Researcher: Thioredoxin is small and compact, with exposed loops around its redox-active cysteines. How can a minibinder grip such a surface, when every polar group it buries gives up water and needs a new partner?

The target is MSDKIKHVTDASFEADVLQAQGPVLVDYWAEWCGPCKMIAPVLDDIAATYEGKLTVAKLNIDENQETPAKHGVRGIPTLMLFKNGNVEATKVGALSKSQLAAFLDAHL

The starting binder is DEEREYEYYIERDSFGNVDVEVYDGDKLPFYFQFDAGDRRNKKLVRRAIRFARRIMRRDGIDDPEMVEKLERLLNSQ

In silico complex, binder last:
Amino acid sequence: MSDKIKHVTDASFEADVLQAQGPVLVDYWAEWCGPCKMIAPVLDDIAATYEGKLTVAKLNIDENQETPAKHGVRGIPTLMLFKNGNVEATKVGALSKSQLAAFLDAHL
Amino acid sequence: DEEREYEYYIERDSFGNVDVEVYDGDKLPFYFQFDAGDRRNKKLVRRAIRFARRIMRRDGIDDPEMVEKLERLLNSQ
Repeated sequence: MSDKIKHVTDASFEADVLQAQGPVLVDYWAEWCGPCKMIAPVLDDIAATYEGKLTVAKLNIDENQETPAKHGVRGIPTLMLFKNGNVEATKVGALSKSQLAAFLDAHL
Repeated sequence: DEEREYEYYIERDSFGNVDVEVYDGDKLPFYFQFDAGDRRNKKLVRRAIRFARRIMRRDGIDDPEMVEKLERLLNSQ
């Protein structure tokens, strides 16, 4: 797991995501989710590529159950882009790097 | 067909992973996959089932037969 990825919890979500000064891409994941593990290197690449423009965060849904419920997460992986404390866009399912980059470029 | 509101697919793939897909019309609204190759996957499987049950109850999906099928697939050898 890249040291550029911020690990957030239900307790830290307000400060780390909703009150963040820039866009935050939140990855909802769990250990039992095969596709979640397949996109981890894609997220590492994105975090490096968008350094200074975007914060990439991960939230473990087994350990943090309140935040996924509040934001209507229905499956994983789910990528949710927050801007100024609001959900800007959501993608469900695994994405390639080019698909994720296109998604981010459309909303940043 | 616009009446394909809820279609349930629960299957074990050739790698032993269990896929759960619930389609809401033409969208892919509910999806996750278990990694069943680890000897400790039963504990992880129970966590995944709890997540699925929570989401189904929250979203008003009342299908106990789907939940029972998932449990049988994950608890079988």

Modeller: The starting binder has no dependable placement on the target. All structures and outcomes here are computed, with effects inferred by comparing predicted interfaces rather than by measurement.

Researcher: What about L28I, in a binder loop, with A48F in the helix? Neither original residue has a known partner.

Modeller: That variant is a predicted loss. Its placement is also uncertain, so contacts offer no explanation. The starting binder remains the working design.

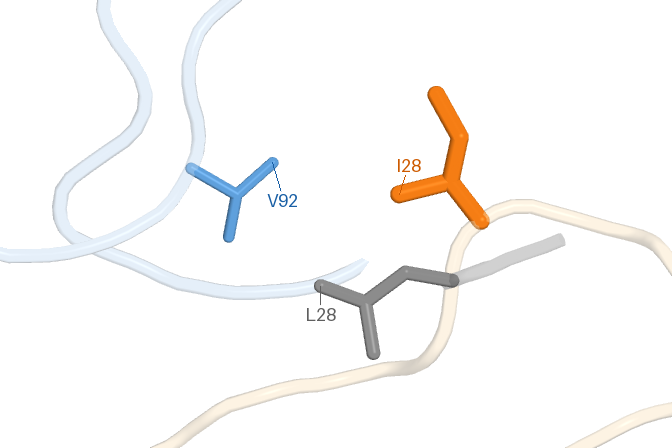
L28I near target Val92, with the old binder laid onto the new pose; old side chains are gray, new ones orange and target residues blue. These views use one predicted model apiece and draw its polar contacts as dashes; the discussion ignores those that don't recur across predictions.

Researcher: And L28Q with Y31F, in the binder's third strand? Again, there are no established contacts.

Modeller: A large predicted gain, and both mutations enter the working design. Phe31 forms backbone hydrogen bonds with target Arg74 and Ile76 and lies against Gly75, Ile76, Val92 and Gly93. The Gln28 backbone also bonds to target Arg74. This largely nonpolar patch plausibly prefers a ring without a hydroxyl, though the mutations' effects are not separated.

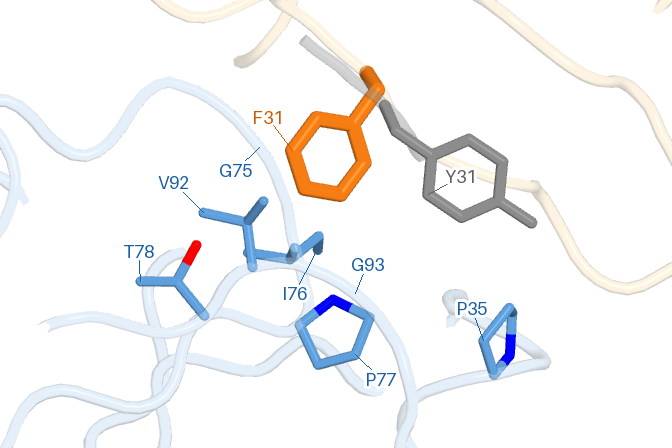
Y31F among target Pro35, Gly75, Ile76, Val92 and Gly93.

Researcher: In the helix, Ile55 grazes target Val73 and Met56 has no lasting partner. What do I55V and M56L do?

Modeller: The modelled interaction gets much weaker. Val55 meets target Arg74 and Leu56 still has no partner, while binder Phe31 loses its packing against target Gly75 and Ile76. Altered helix packing may displace the strand.

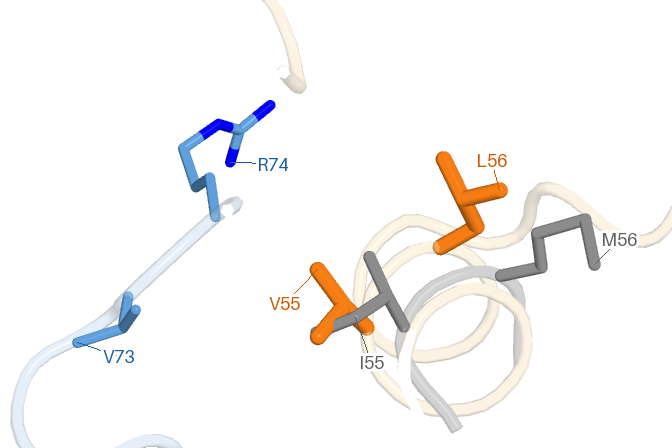
I55V and M56L near target Val73 and Arg74.

Researcher: Take R50A, R54E and I55L. Arg50 hydrogen-bonds to the target's Asp62 backbone, Arg54 rests against its Gln65, and Ile55 brushes its Val73.

Modeller: They are expected to hurt badly, and the binder's placement becomes uncertain. Alanine cannot supply arginine's side-chain bond, and glutamate reverses a charge near an acidic target loop. Either could contribute.

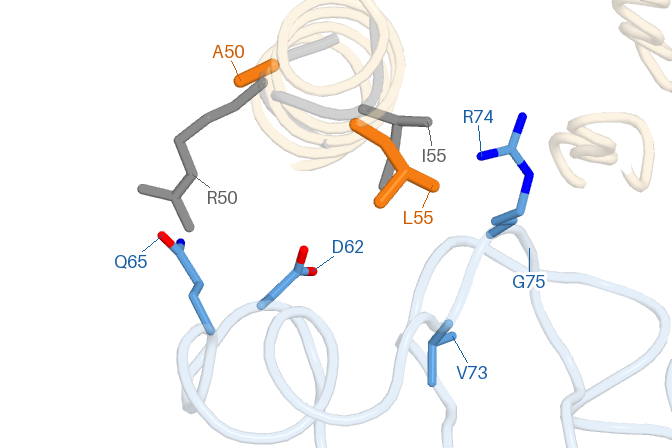
I55L and R50A with target Asp62, Gln65, Val73 and Arg74.

Researcher: How about Q33Y, D35Y and R58A? Gln33 pairs backbones with target Gly34 and touches Pro35. Asp35 pairs with target Trp32, touches Gly34 and forms a salt bridge with Lys37. Arg58 meets target Ala69 and bonds to the Val73 backbone.

Modeller: The predicted loss is large. Tyr33 preserves its contacts, but Tyr35 trades the backbone bond and salt bridge for packing against target Gly34 and Met38, and Ala58 loses touch. The added bulk apparently cannot replace those polar links.

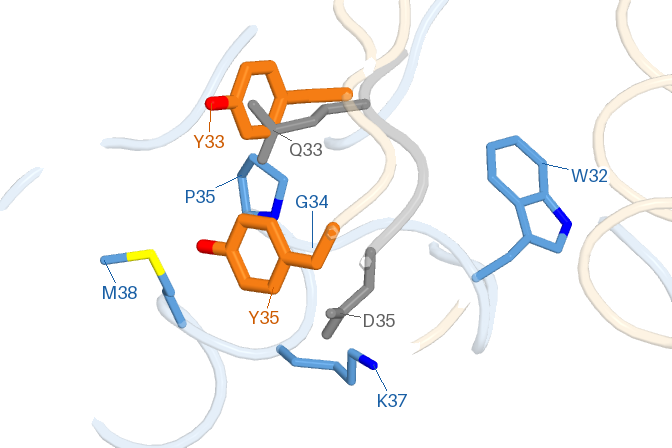
D35Y and Q33Y beside target Trp32, Gly34, Pro35, Lys37 and Met38.

Researcher: Binder loop residue Lys27 lies against target Arg74, positive beside positive, and Pro29 skims the same arginine. What follows from K27E and P29V?

Modeller: A much weaker modelled interaction. Glu27 does form a salt bridge with Arg74, and Val29 still skims it. However, binder Phe31 and Gln33 lose their backbone bonds to target Ile76 and Gly34, respectively. Strand pairing seems worth more than the new charge pair.

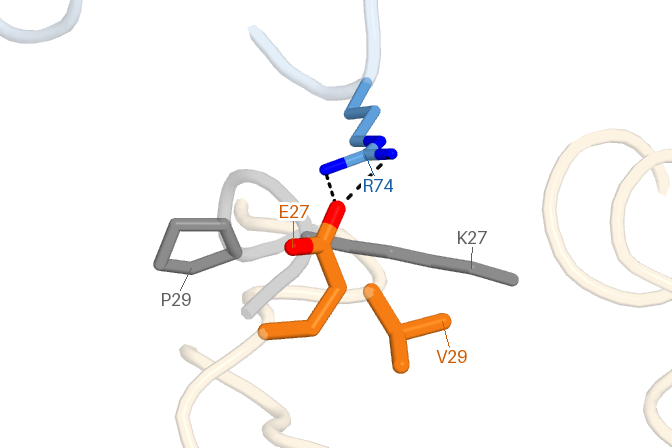
K27E and P29V beside target Arg74.

Researcher: Consider D38E, F51I and R58E. Loop residue Asp38 pairs with target Lys37, helix residue Phe51 contacts target Trp32 and Ile61, and Arg58 reaches target Ala69 and Val73.

Modeller: Expect them to hurt greatly. No reliable placement emerges. Losing the broad ring beside the target's tryptophan is one possible cause, and reversing the charge at 58 is another.

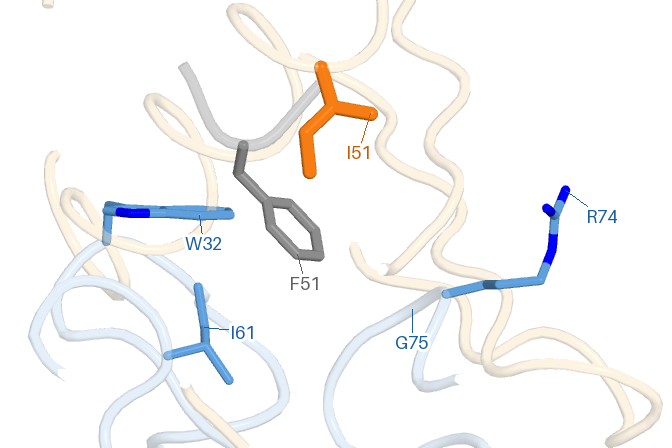
F51I laid onto the earlier pose, with target Trp32, Ile61, Arg74 and Gly75.

Researcher: What about F31V, Q33E and F34I along the strand? Phe31 covers the target's Gly75–Ile76 patch, Gln33 meets its Gly34 and Pro35, and Phe34 leans on its Trp32.

Modeller: The modelled interaction weakens sharply. Val31 only grazes the target, and the backbone bonds at 31 and 33 disappear, although Glu33 still touches target Pro35 and Ile34 still reaches Trp32. Valine is probably too small to seat the strand.

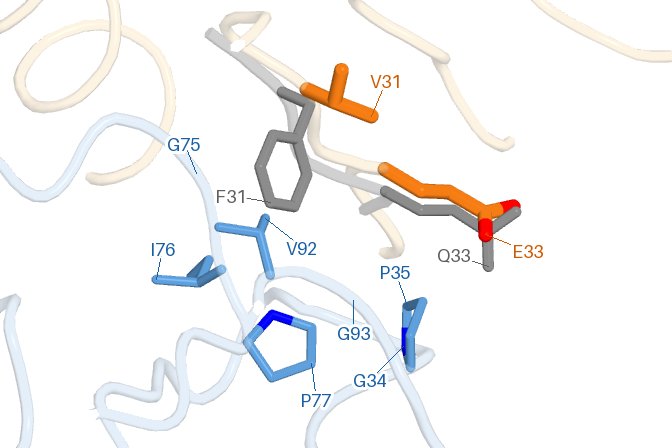
F31V and Q33E near target Gly34, Pro35, Gly75, Ile76 and Val92.

Researcher: And F51Y with R54K? Phe51 sits against target Trp32 and Ile61, and Arg54 against target Gln65.

Modeller: These bring a large predicted loss and leave the placement unresolved. A hydroxyl may be unwelcome between those nonpolar side chains, but lysine's shorter reach could matter too.

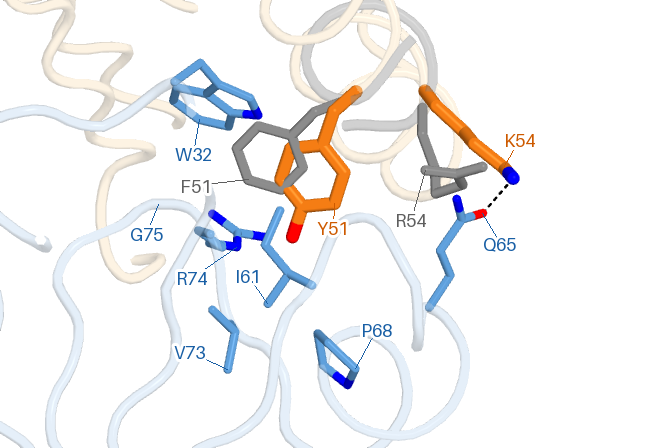
F51Y and R54K with target Trp32, Ile61 and Gln65.

Researcher: Suppose K27E is paired with F34I, changing residues that touch target Arg74 and Trp32, respectively?

Modeller: That is expected to hurt considerably. Glu27 finds no stable partner, while binder Asp24 and Asp26 form salt bridges with Arg74. Ile34 stays against Trp32, but binder Asp35 loses its backbone bond there. Again, new charge pairs seem poor compensation for disturbed pairing.

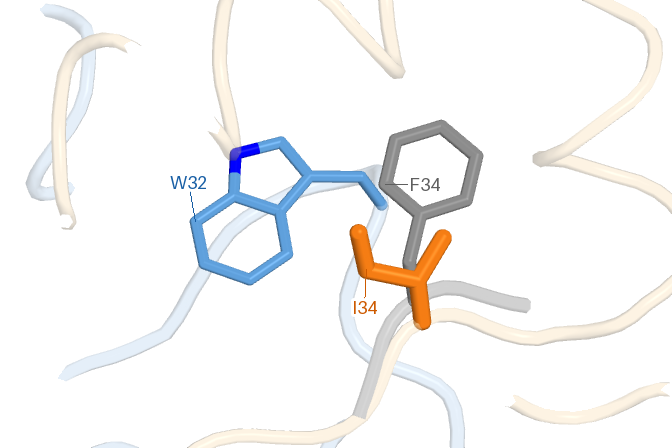
F34I beside target Trp32.

Researcher: What of P29D, F32I and I55K? Pro29 lightly contacts target Arg74, Phe32 rests on target Trp32, and Ile55 brushes target Val73.

Modeller: The predicted loss is severe, with no trustworthy placement. The variant frees a rigid loop position, removes an aromatic partner and charges a nonpolar helix position, so the cause cannot be assigned.

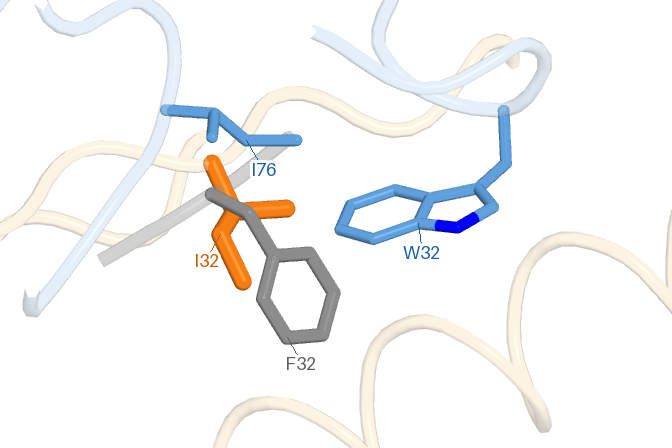
F32I near target Trp32 and Ile76.

Researcher: Gln28 bonds through its backbone to target Arg74, which strand residue Phe30 just reaches. How do Q28A and F30I fare?

Modeller: The modelled interaction gets far weaker. Ala28 keeps the bond and Ile30 sits closer against Arg74. Elsewhere, binder Lys27, Phe31 and Leu44 lose contact with target Arg74, Gly93 and Trp32, respectively. That suggests a wider shift, which the local contacts do not explain.

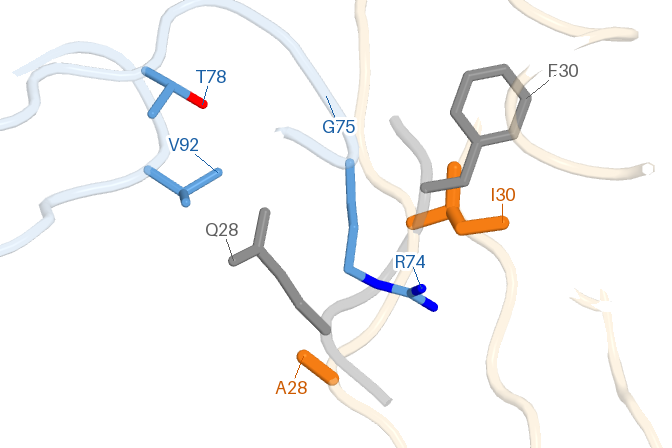
Q28A and F30I with target Arg74, Gly75, Thr78 and Val92.

Researcher: What happens with K27D and R47E? Lys27 touches target Arg74, and helix residue Arg47 touches target Asp62.

Modeller: A large predicted loss, and the binder has no settled position. Glu47 would face the target's acidic Glu31 and Asp62, so repulsion is plausible. Still, every variant with an acid at 27 has also fared poorly.

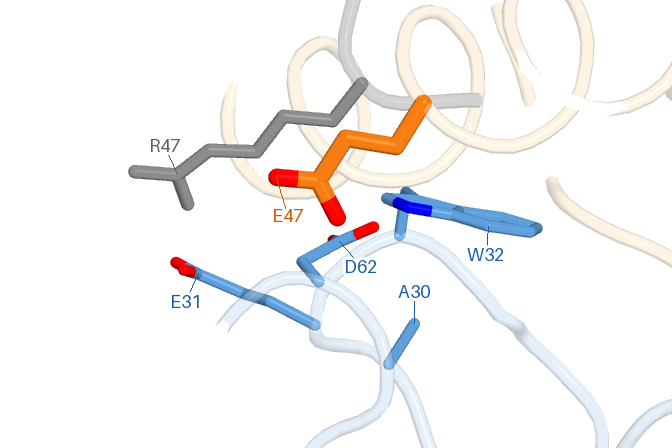
R47E laid onto the earlier pose, near target Glu31, Trp32 and Asp62.

Researcher: Take Q28K, F31Y and F34M. Gln28 bonds to target Arg74, Phe31 pairs with target Arg74 and Ile76 while covering the adjacent patch, and Phe34 contacts target Trp32.

Modeller: They are expected to hurt substantially. Lys28 keeps its backbone bond, but Tyr31 retains only the bond to Ile76, and Met34 hardly reaches Trp32. Binder Asp35 also loses its links to target Trp32, Gly34 and Lys37. This fits a preference for phenylalanine at 31 and 34, without isolating either.

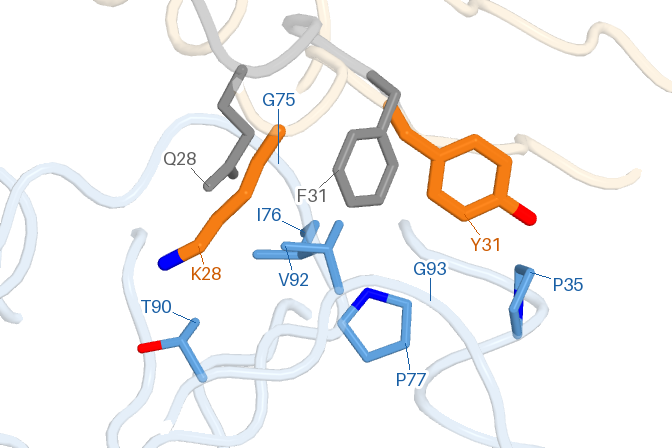
F31Y and Q28K near target Gly75, Ile76, Val92 and Gly93.

Researcher: And F30L, Q33E and K42P? Phe30 grazes target Arg74, Gln33 meets target Gly34 and Pro35, and Lys42, in the helix, has no regular partner.

Modeller: The modelled interaction gets stronger, and all three join the working design. Leu30 and Glu33 keep the old contacts, and Pro42 stays off the target. Binder Asp35 gains packing against target Lys37, while Phe31 loses target Gly93. Proline might steady the start of the helix, but the contacts do little to explain the gain. Glu33 evidently can preserve the backbone bond that was lost when it came with F31V and F34I.

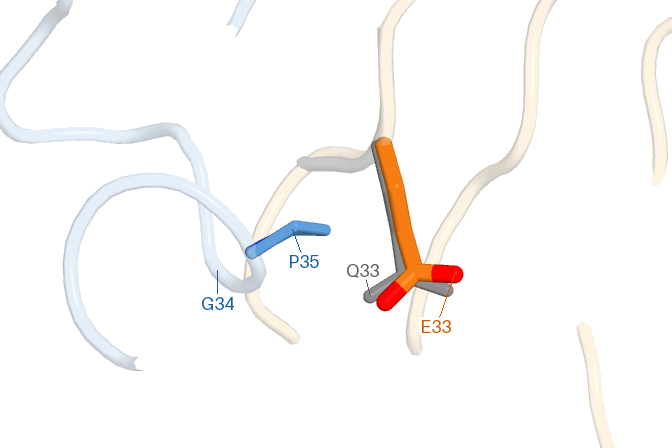
Q33E beside target Gly34 and Pro35.

Researcher: Asp38 forms a salt bridge with target Lys37, as helix residue Asp59 does with target Arg74. What about D38S and D59E?

Modeller: That is a predicted loss. Glu59 keeps its bridge, but Ser38 gives up Lys37 and touches target Trp32. Binder Asp35 also loses packing against target Gly34 and Lys37. Removing the charge probably loosens this loop.

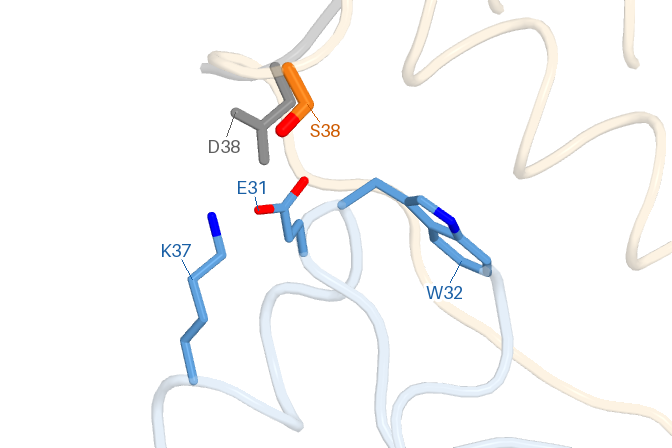
D38S with target Glu31, Trp32 and Lys37.

Researcher: How about D35S, R47T and A48S? Asp35 engages target Trp32, Gly34 and Lys37. Arg47 forms a salt bridge with target Glu31 and touches Asp62, and Ala48 sits against target Trp32.

Modeller: The predicted loss is large, and the placement becomes unreliable. Removing charged partners while putting a hydroxyl against the tryptophan could account for it.

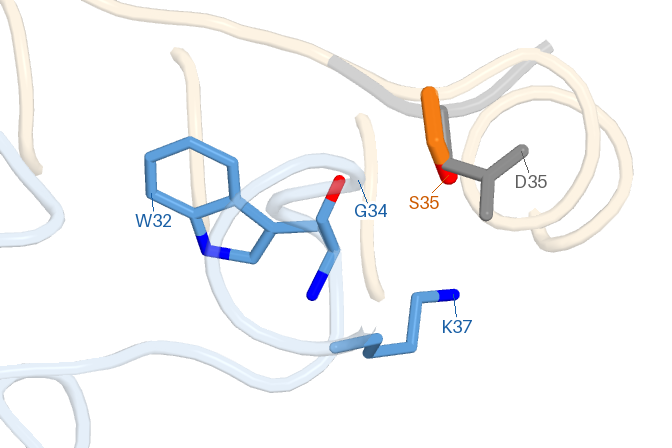
D35S laid onto the earlier pose, beside target Trp32, Gly34 and Lys37.

Researcher: Which design comes out best overall?

Modeller: The one carrying L28Q, F30L, Y31F, Q33E and K42P. Its interface is confidently modelled and represents a large predicted gain over the start.

Its sequence is DEEREYEYYIERDSFGNVDVEVYDGDKQPLFFEFDAGDRRNPKLVRRAIRFARRIMRRDGIDDPEMVEKLERLLNSQ

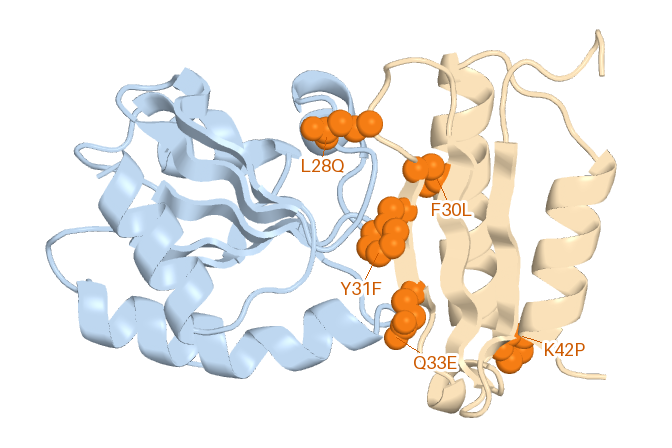
The final complex, with the target pale blue, the binder pale orange and side chains that differ from the start as orange spheres.

Researcher: So what does this target want from a binder?

Modeller: The predictions favor a strand and adjoining loop that pair backbones with the target: binder Phe31 with Arg74 and Ile76, Glu33 with Gly34, and Asp35 with Trp32. They favor phenylalanine at 31 against target Gly75, and nonpolar side chains around target Trp32, supplied by binder Phe32, Phe34, Leu44, Ala48 and Phe51.

Around that core, they favor acids at binder 35 and 38 for target Lys37, and at 59 for target Arg74. Helix arginines at 47, 50, 54 and 58 reach target Glu31, Asp62, Gln65 and Ala69, respectively.

They argue against shrinking the phenylalanines, adding hydroxyls at 31 or 51, replacing those arginines, or gaining salt bridges near binder position 27 at the expense of backbone pairing. Because the mutations come in groups, each single-position preference remains an inference.